# Design review: a minibinder for an actinomycete DUF2218 protein

The target is a DUF2218 domain-containing protein from Actinomycetes, possibly a single domain of it.

Target sequence: MTILSSRADVPTDAPARYAKQLVSHLGRKAPFTEDADGAWTITVGEARGRILVGDGVLTLHVEASDVETLDRLEHALGSHLERFGARAGLTVAWRRDAD

Starting binder: DIFDVRFSPEASRAFDEISALMERDIGYRLPEFIRDGGSVEEARRYFERAARRDRRLARGVSDPEDSRFLAELVENEYDAALERVAEARRRAQ

A model of the two together, with the target as the first chain:
Amino acid sequence: MTILSSRADVPTDAPARYAKQLVSHLGRKAPFTEDADGAWTITVGEARGRILVGDGVLTLHVEASDVETLDRLEHALGSHLERFGARAGLTVAWRRDAD
Amino acid sequence: DIFDVRFSPEASRAFDEISALMERDIGYRLPEFIRDGGSVEEARRYFERAARRDRRLARGVSDPEDSRFLAELVENEYDAALERVAEARRRAQ
Repeated sequence: MTILSSRADVPTDAPARYAKQLVSHLGRKAPFTEDADGAWTITVGEARGRILVGDGVLTLHVEASDVETLDRLEHALGSHLERFGARAGLTVAWRRDAD
Repeated sequence: DIFDVRFSPEASRAFDEISALMERDIGYRLPEFIRDGGSVEEARRYFERAARRDRRLARGVSDPEDSRFLAELVENEYDAALERVAEARRRAQ
């Protein structure tokens, strides 16, 4: 089985605050779990989304077994972050790994 | 399903209105407080009034989960704005 993945690194001076907004908003439908490193993970079937709070950067990582699911997870995380961060000019640029 | 998470139309309009108000209050007024050396207390009074106004818009939204999310967002954004002023004053001392 091939796992497709995609990553976006979003520079911001408020990575923790935006992570909390994403987790709070998206978590209404399915819970995020926090791991030992402080990353937030959500699993939808066999697809996964991760939100990683770095120093001056918020990283979004998604993986899925098919392109349609990957596209949907990218959109779910990316579009909400862009809307919450529109005032700060946040843009989410996804970079997909080679298969 | 996470793929279906979205604001109600009412909540989406409230979010846009709150965002426009925060652009004025945080986008413009916060840099002025930092630049002009205004007191933390003056900034606190200003941001508390702005937060009350925006929180009222959030609590007017019918969907309780949307209302709660928007109210929390307002509080967190204005708290962060005030902390930015307080930090600037500490660094100036």

All structures and changes in binding described here come from computation, not experiment.

## The N-terminal loop and helix 3

The first variant pairs F3I with D66H. In the starting binder, F3 in the N-terminal loop rests against target R72 and L73, while D66 in helix 3 forms a salt bridge with target R28. The variant ranks far lower, and no reliable bound arrangement emerges. Losing an aromatic ring or the acid opposite an arginine could each be costly, but their effects cannot be separated here. The starting design remains the running best.

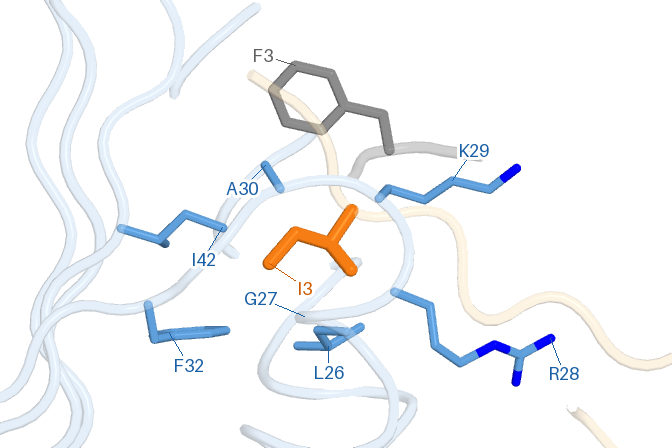
F3I overlaid on the earlier pose near target L26, K29 and I42, with the old side chain gray, the new one orange and target residues blue. Only one of the repeated predictions is pictured each time, with dashes for its possible hydrogen bonds; the discussion ignores those that don't recur across predictions.

Next come L73F and R84K, both in the binder's helix 3. The leucine only grazes target Q21, and the arginine has similarly marginal contact with target D13. Together the swaps are predicted to boost binding, and this variant becomes the running best. Binder F73 now packs against target Q21, and binder K84 makes a salt bridge with target D13. The broader ring probably fills space that leucine leaves open, and lysine may place its charge more conveniently, though neither swap is tested alone.

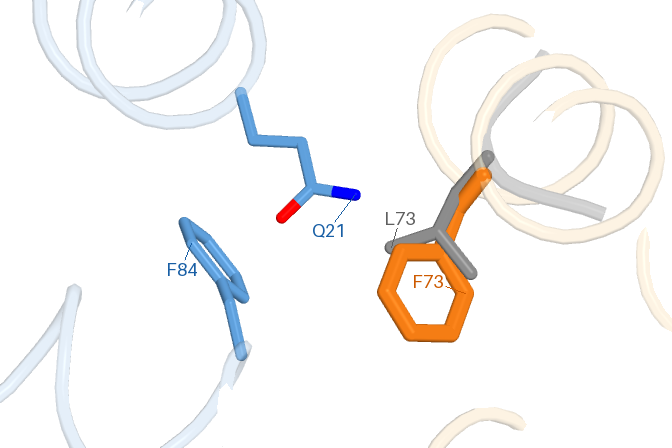
L73F beside target Q21 and F84.

The following variant combines I2M, F3A and E65G. Binder I2 lies against target V44, binder F3 against target L73, and binder E65 pairs with the charge of target R28. It ranks far lower than the running best, with no dependable placement on the target. Alanine removes most of a hydrophobic contact, while glycine removes an acid and can loosen a helix. Either could contribute, as could the more flexible methionine.

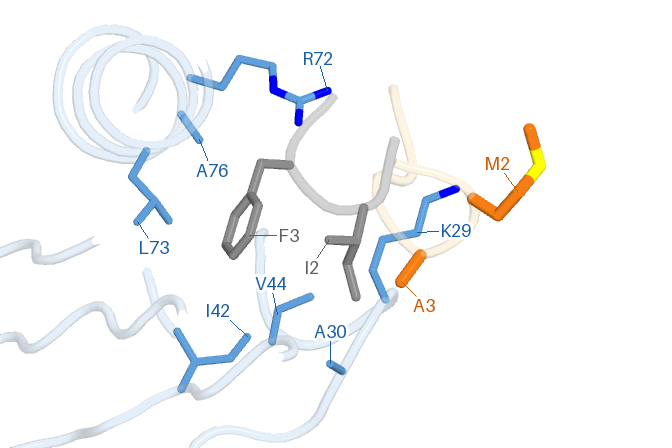
I2M and F3A overlaid on the earlier pose, near target V44, R72 and L73.

## The start of the chain, helix 1 and the far end of helix 3

D1S, F7K and I26S are tried together. Binder D1 just brushes target R72, binder F7 sits against target H25, R83 and F84, and binder I26 leans on target R87. Predicted binding is greatly diminished, and the complex cannot be modelled with confidence. F7K is a plausible cause because it puts a positive charge beside an arginine in place of a well-packed ring, but I26S also gives up nonpolar contact.

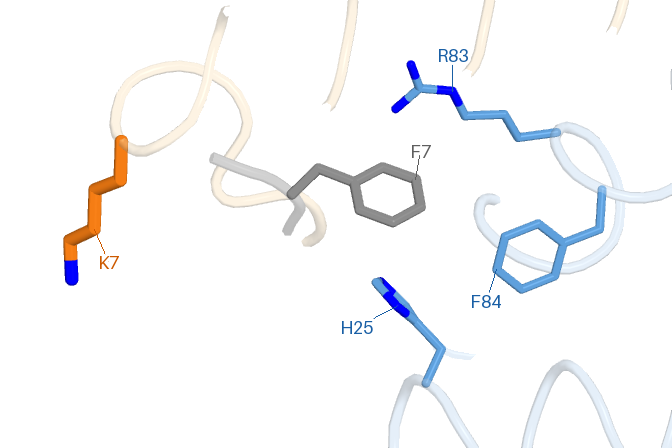
F7K overlaid on the earlier pose, with target H25, R83 and F84.

A11G is a single swap early in the binder's helix 1, where the alanine has no consistent contact with the target. This variant ranks far higher and takes over as the running best. The glycine makes no lasting contact either, but binder V5 gains a backbone hydrogen bond to target H25. Extra freedom near the start of the helix may let the preceding loop settle more favorably. That is an inference, since the contacts at position 11 do not explain the gain.

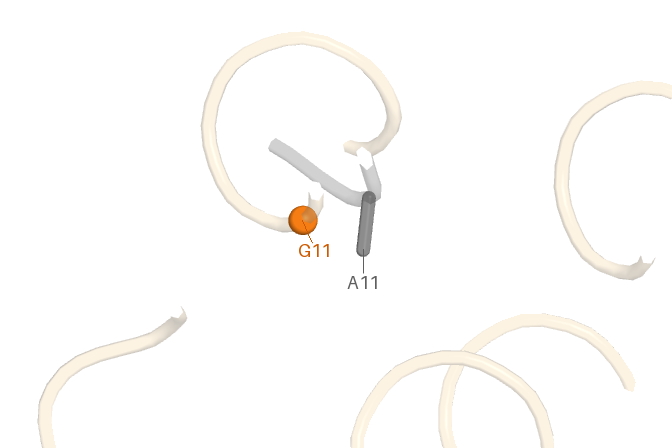
A11G, with no target residue near enough to be drawn.

A80G makes the same chemical change in helix 3, where binder A80 packs against target R17. The swap is predicted to diminish binding sharply, leaving no trustworthy pose. This methyl group is part of the interface, so removing it probably costs packing against the arginine, and glycine may also destabilize the helix. The effect of an alanine-to-glycine swap evidently depends on where it falls.

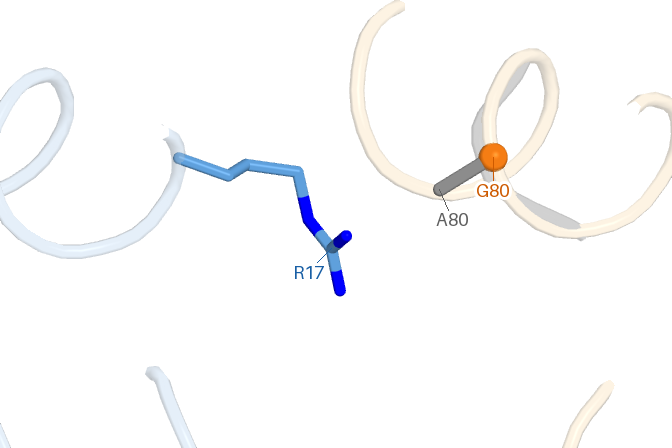
A80G overlaid on the earlier pose, next to target R17.

## Around target H25, R28 and R83

R6F, F7Y and D66H make up the next variant. Binder R6 lightly touches target R28 and H80, binder F7 packs against target H25, R83 and F84, and binder D66 is salt-bridged to target R28. The combination ranks far below the running best, and its position on the target is uncertain. D66H has now appeared in two much lower-ranking variants, which fits a need for an acid there. Both include other swaps, however, so the case is unproven.

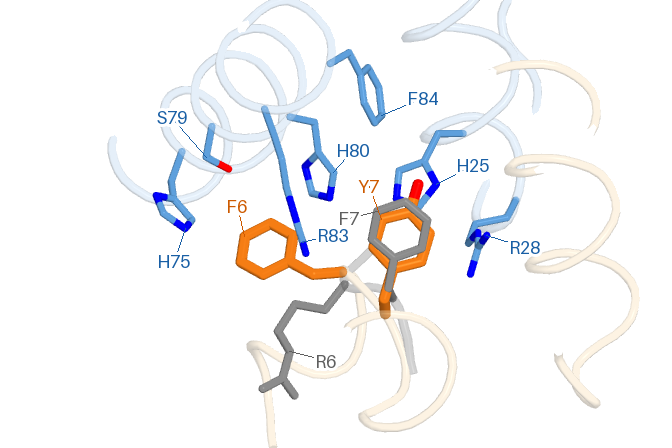
F7Y and R6F overlaid on the earlier pose, near target H25, R28, H80, R83 and F84.

Another variant joins F3L, E65V and E77A. In the running best, binder F3 contacts target V44 and L73, and binder E65 rests on target R28. Binder E77 forms salt bridges with target R17 and R87 and a hydrogen bond with target Q21. The variant ranks much lower and yields no credible complex. Alanine cannot replace the glutamate's polar network, which makes E77A a reasonable suspect, although the other swaps also remove a ring and an acid.

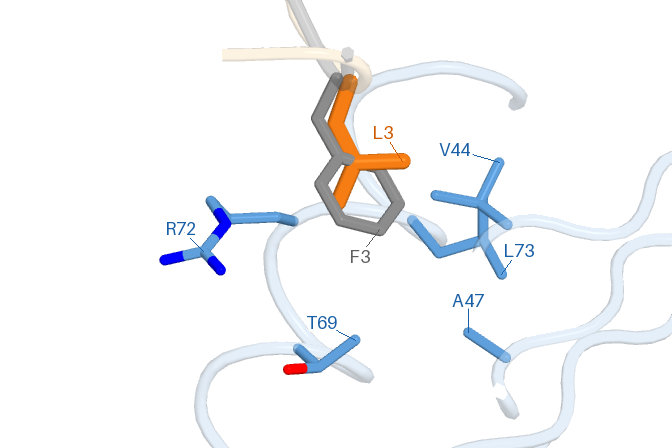
F3L among target V44, T69, R72 and L73.

F7P changes only the binder ring that lies against target H25, R83 and F84. It is predicted to diminish binding by a wide margin. The pose shifts, and of those partners the proline keeps only R83. Binder V5 loses its backbone hydrogen bond to target H25 and moves from target L26 and K29 to H75 and A76, while binder I2 picks up target L26. Proline lacks the ring's reach and constrains the backbone, which likely pulls the loop out of place.

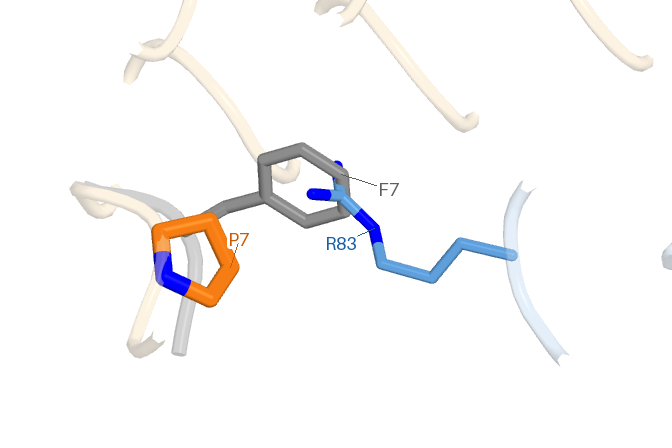
F7P and target R83, with the old binder overlaid on the new pose.

## The arginine-rich surface

D1Y, R68E and E77A each alter a charged binder residue. D1 forms a salt bridge with target R72, R68 hydrogen-bonds to the backbone and side chain of target S24, and E77 engages target R17, R87 and Q21. This variant ranks far lower, and no convincing binding mode is found. Removing acids that face arginines is a likely cause, as is disrupting the bonds to the serine. As before, E77A is not tested alone.

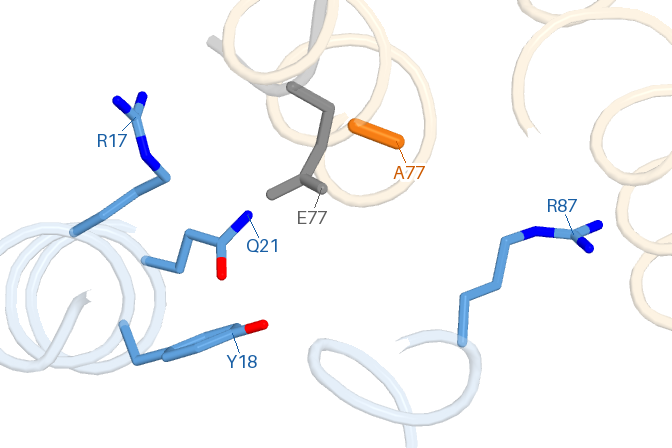
E77A with target R17, Y18, Q21 and R87.

G27N adds a side chain in helix 1, where the binder's glycine is only just in contact with target R87. The ranking is essentially unchanged, so the running best keeps its glycine. The asparagine packs against target R87 and hydrogen-bonds to its side chain and backbone, and binder M22 also reaches that arginine. Meanwhile, binder I2 trades target V44 for L26 and I42, binder F73 loses target F84, and binder V5 loses its backbone bond to target H25. The gains and losses may simply cancel.

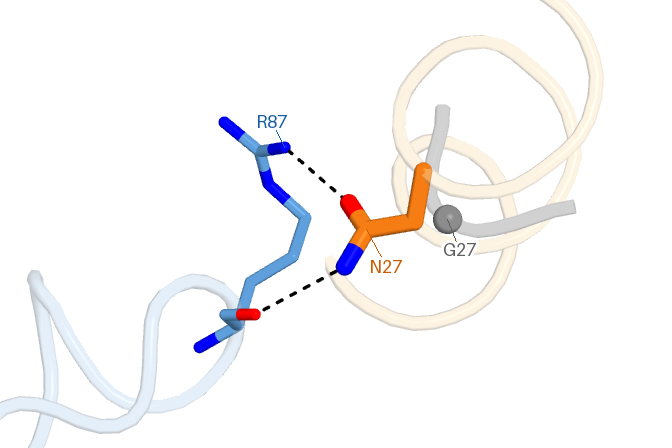
G27N alongside target R87.

S12E and G27S also lie in helix 1. Binder S12 makes backbone and side-chain hydrogen bonds with target R83, while binder G27 skims target R87. The pair ranks lower than the running best. Binder E12 forms a salt bridge with target R83 in place of the serine's bonds, and binder S27 stays peripheral. Binder F7 loses contact with target R83, and binder V5 loses its backbone bond to target H25. The longer glutamate may disturb a close local fit, though G27S could share the blame.

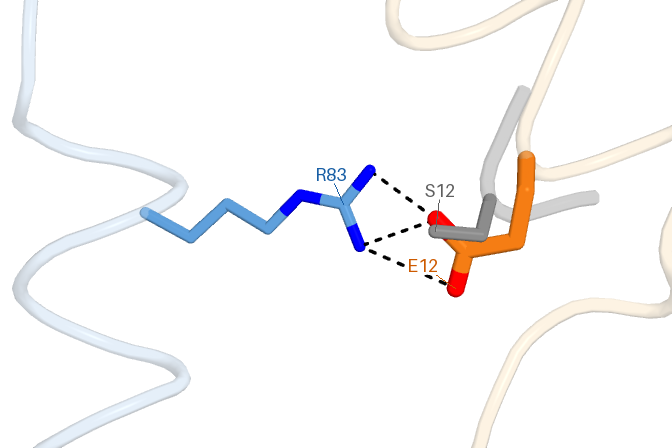
S12E facing target R83.

## The aromatic contacts around target F84

F15D, G27D and F69W arrive together. Binder F15 packs against target R83 and F84, binder G27 is at the fringe of target R87, and binder F69 sits among target Q21, S24, H25 and F84. The set is predicted to diminish binding severely, with no well-defined complex. An aspartate would be a poor substitute for a ring against a phenylalanine, even with an arginine nearby, and tryptophan may be too bulky for its site. The individual contributions are unknown.

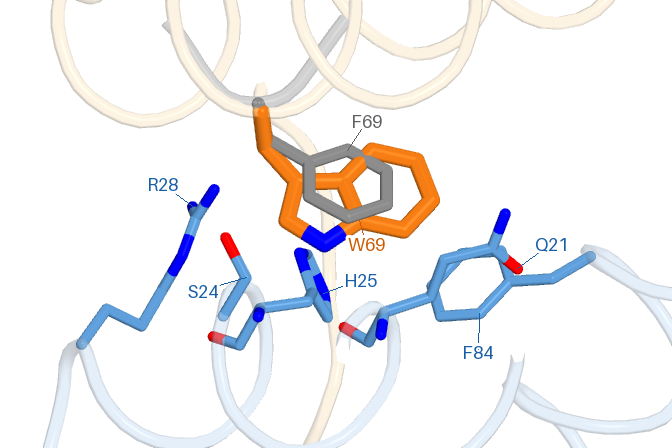
F69W overlaid on the earlier pose, among target Q21, S24, H25, R28 and F84.

F7Y is now tried alone, adding a hydroxyl to the binder ring that contacts target H25, R83 and F84. It ranks far lower, and again the binder cannot be placed reliably. The site probably has neither room nor a suitable partner for the hydroxyl. Together with the proline and lysine variants, this suggests a need for phenylalanine's particular shape and nonpolar edge. It also shows that F7Y could by itself account for the earlier drop with R6F and D66H.

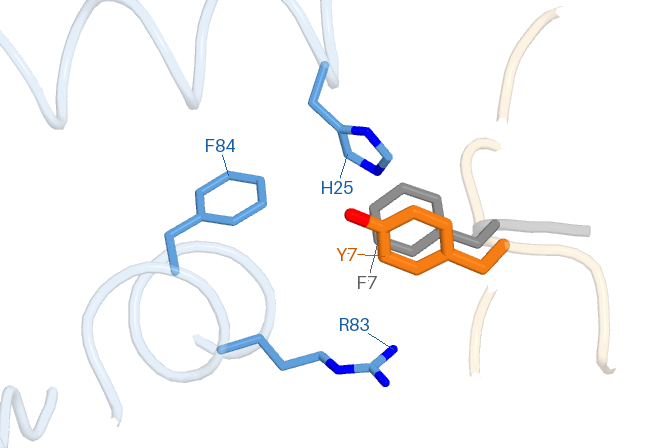
F7Y against target H25, R83 and F84.

## Near target K20 and R83

The next variant carries S19M, G38V and N76D. Binder S19 in helix 1 and G38 in a loop have no stable target contacts, and binder N76 in helix 3 makes glancing contact with target R17 and K20. It ranks higher and becomes the running best. Binder D76 packs against target K20 and forms a salt bridge with it. Binder M19 lightly touches target R83, F84, A86 and R87, while V38 stays clear of the interface. The new charge pair is the most direct explanation, but the swaps are only assessed as a group.

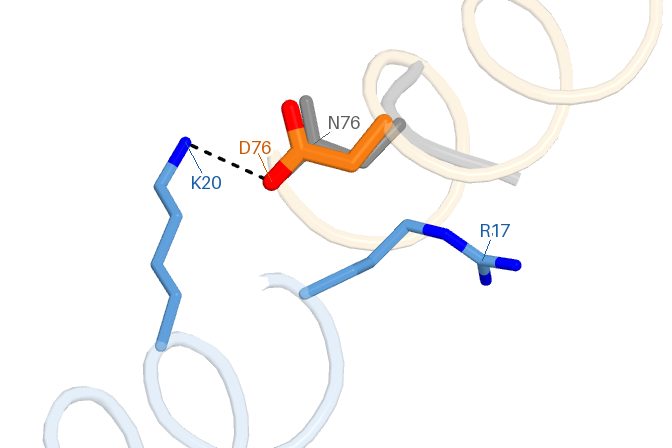
N76D near target R17 and K20.

D16K reverses the charge of a binder residue in helix 1 that forms a salt bridge with target R83. Binding is predicted to diminish steeply. The lysine finds no steady partner and the pose shifts. Binder V5 gives up its backbone bond to target H25 and its packing on target L26 and K29, moving to target H75, A76 and S79. Replacing attraction with repulsion at the arginine probably unseats both helix 1 and the loop before it.

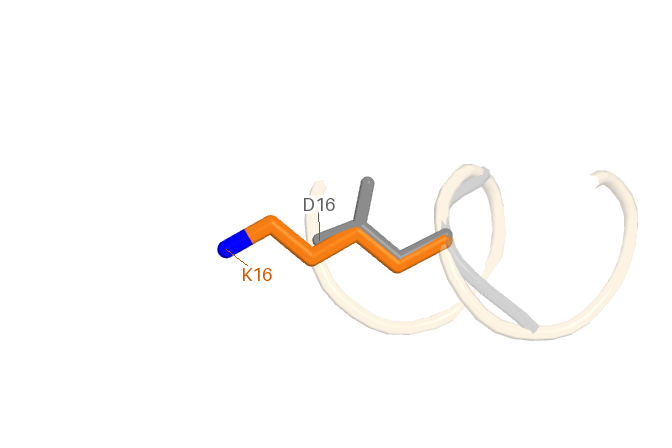
D16K, with the old binder overlaid on the new pose and no target residue close enough to draw.

## What this target wants from a binder

The best design overall carries A11G, S19M, G38V, L73F, N76D and R84K. It ranks far higher than the starting binder, and its interface is predicted with confidence.

Final binder: DIFDVRFSPEGSRAFDEIMALMERDIGYRLPEFIRDGVSVEEARRYFERAARRDRRLARGVSDPEDSRFLAEFVEDEYDAALEKVAEARRRAQ

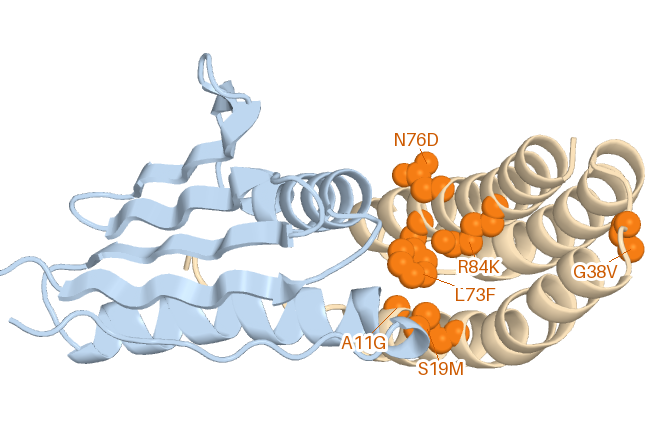
The whole final complex, with the target pale blue, the binder pale orange and side chains that differ from the start as orange spheres.

The predictions favor a cluster of binder phenylalanines, F7, F15, F69 and F73, around target F84 and the nearby Q21, H25 and R83. The evidence is firmest at binder position 7, where even tyrosine ranks far lower. In the N-terminal loop, binder I2, F3 and V5 supply further nonpolar contact, and the V5 backbone bonds to target H25 and H80. Glycine at binder position 11 is favored, possibly because it helps seat that loop, whereas position 80 does better with alanine against target R17.

Around this core, the predictions favor acids facing the target's basic residues: binder D1 opposite R72, D16 opposite R83, D66 opposite R28, E72 and D76 opposite K20, and E77 opposite R17 and R87. Only D16 among these is tested by a single swap. Binder K84 supplies the reverse pairing with target D13, and binder position 12 appears well served by a small hydrogen-bonding serine.

The predictions argue against altering binder F7, placing a positive charge opposite target R83, or putting glycine at binder position 80. Less directly, they discourage trimming the other rings or removing paired acids. An added hydrogen bond or salt bridge need not improve predicted binding when it comes with a loss of existing contacts along the N-terminal loop.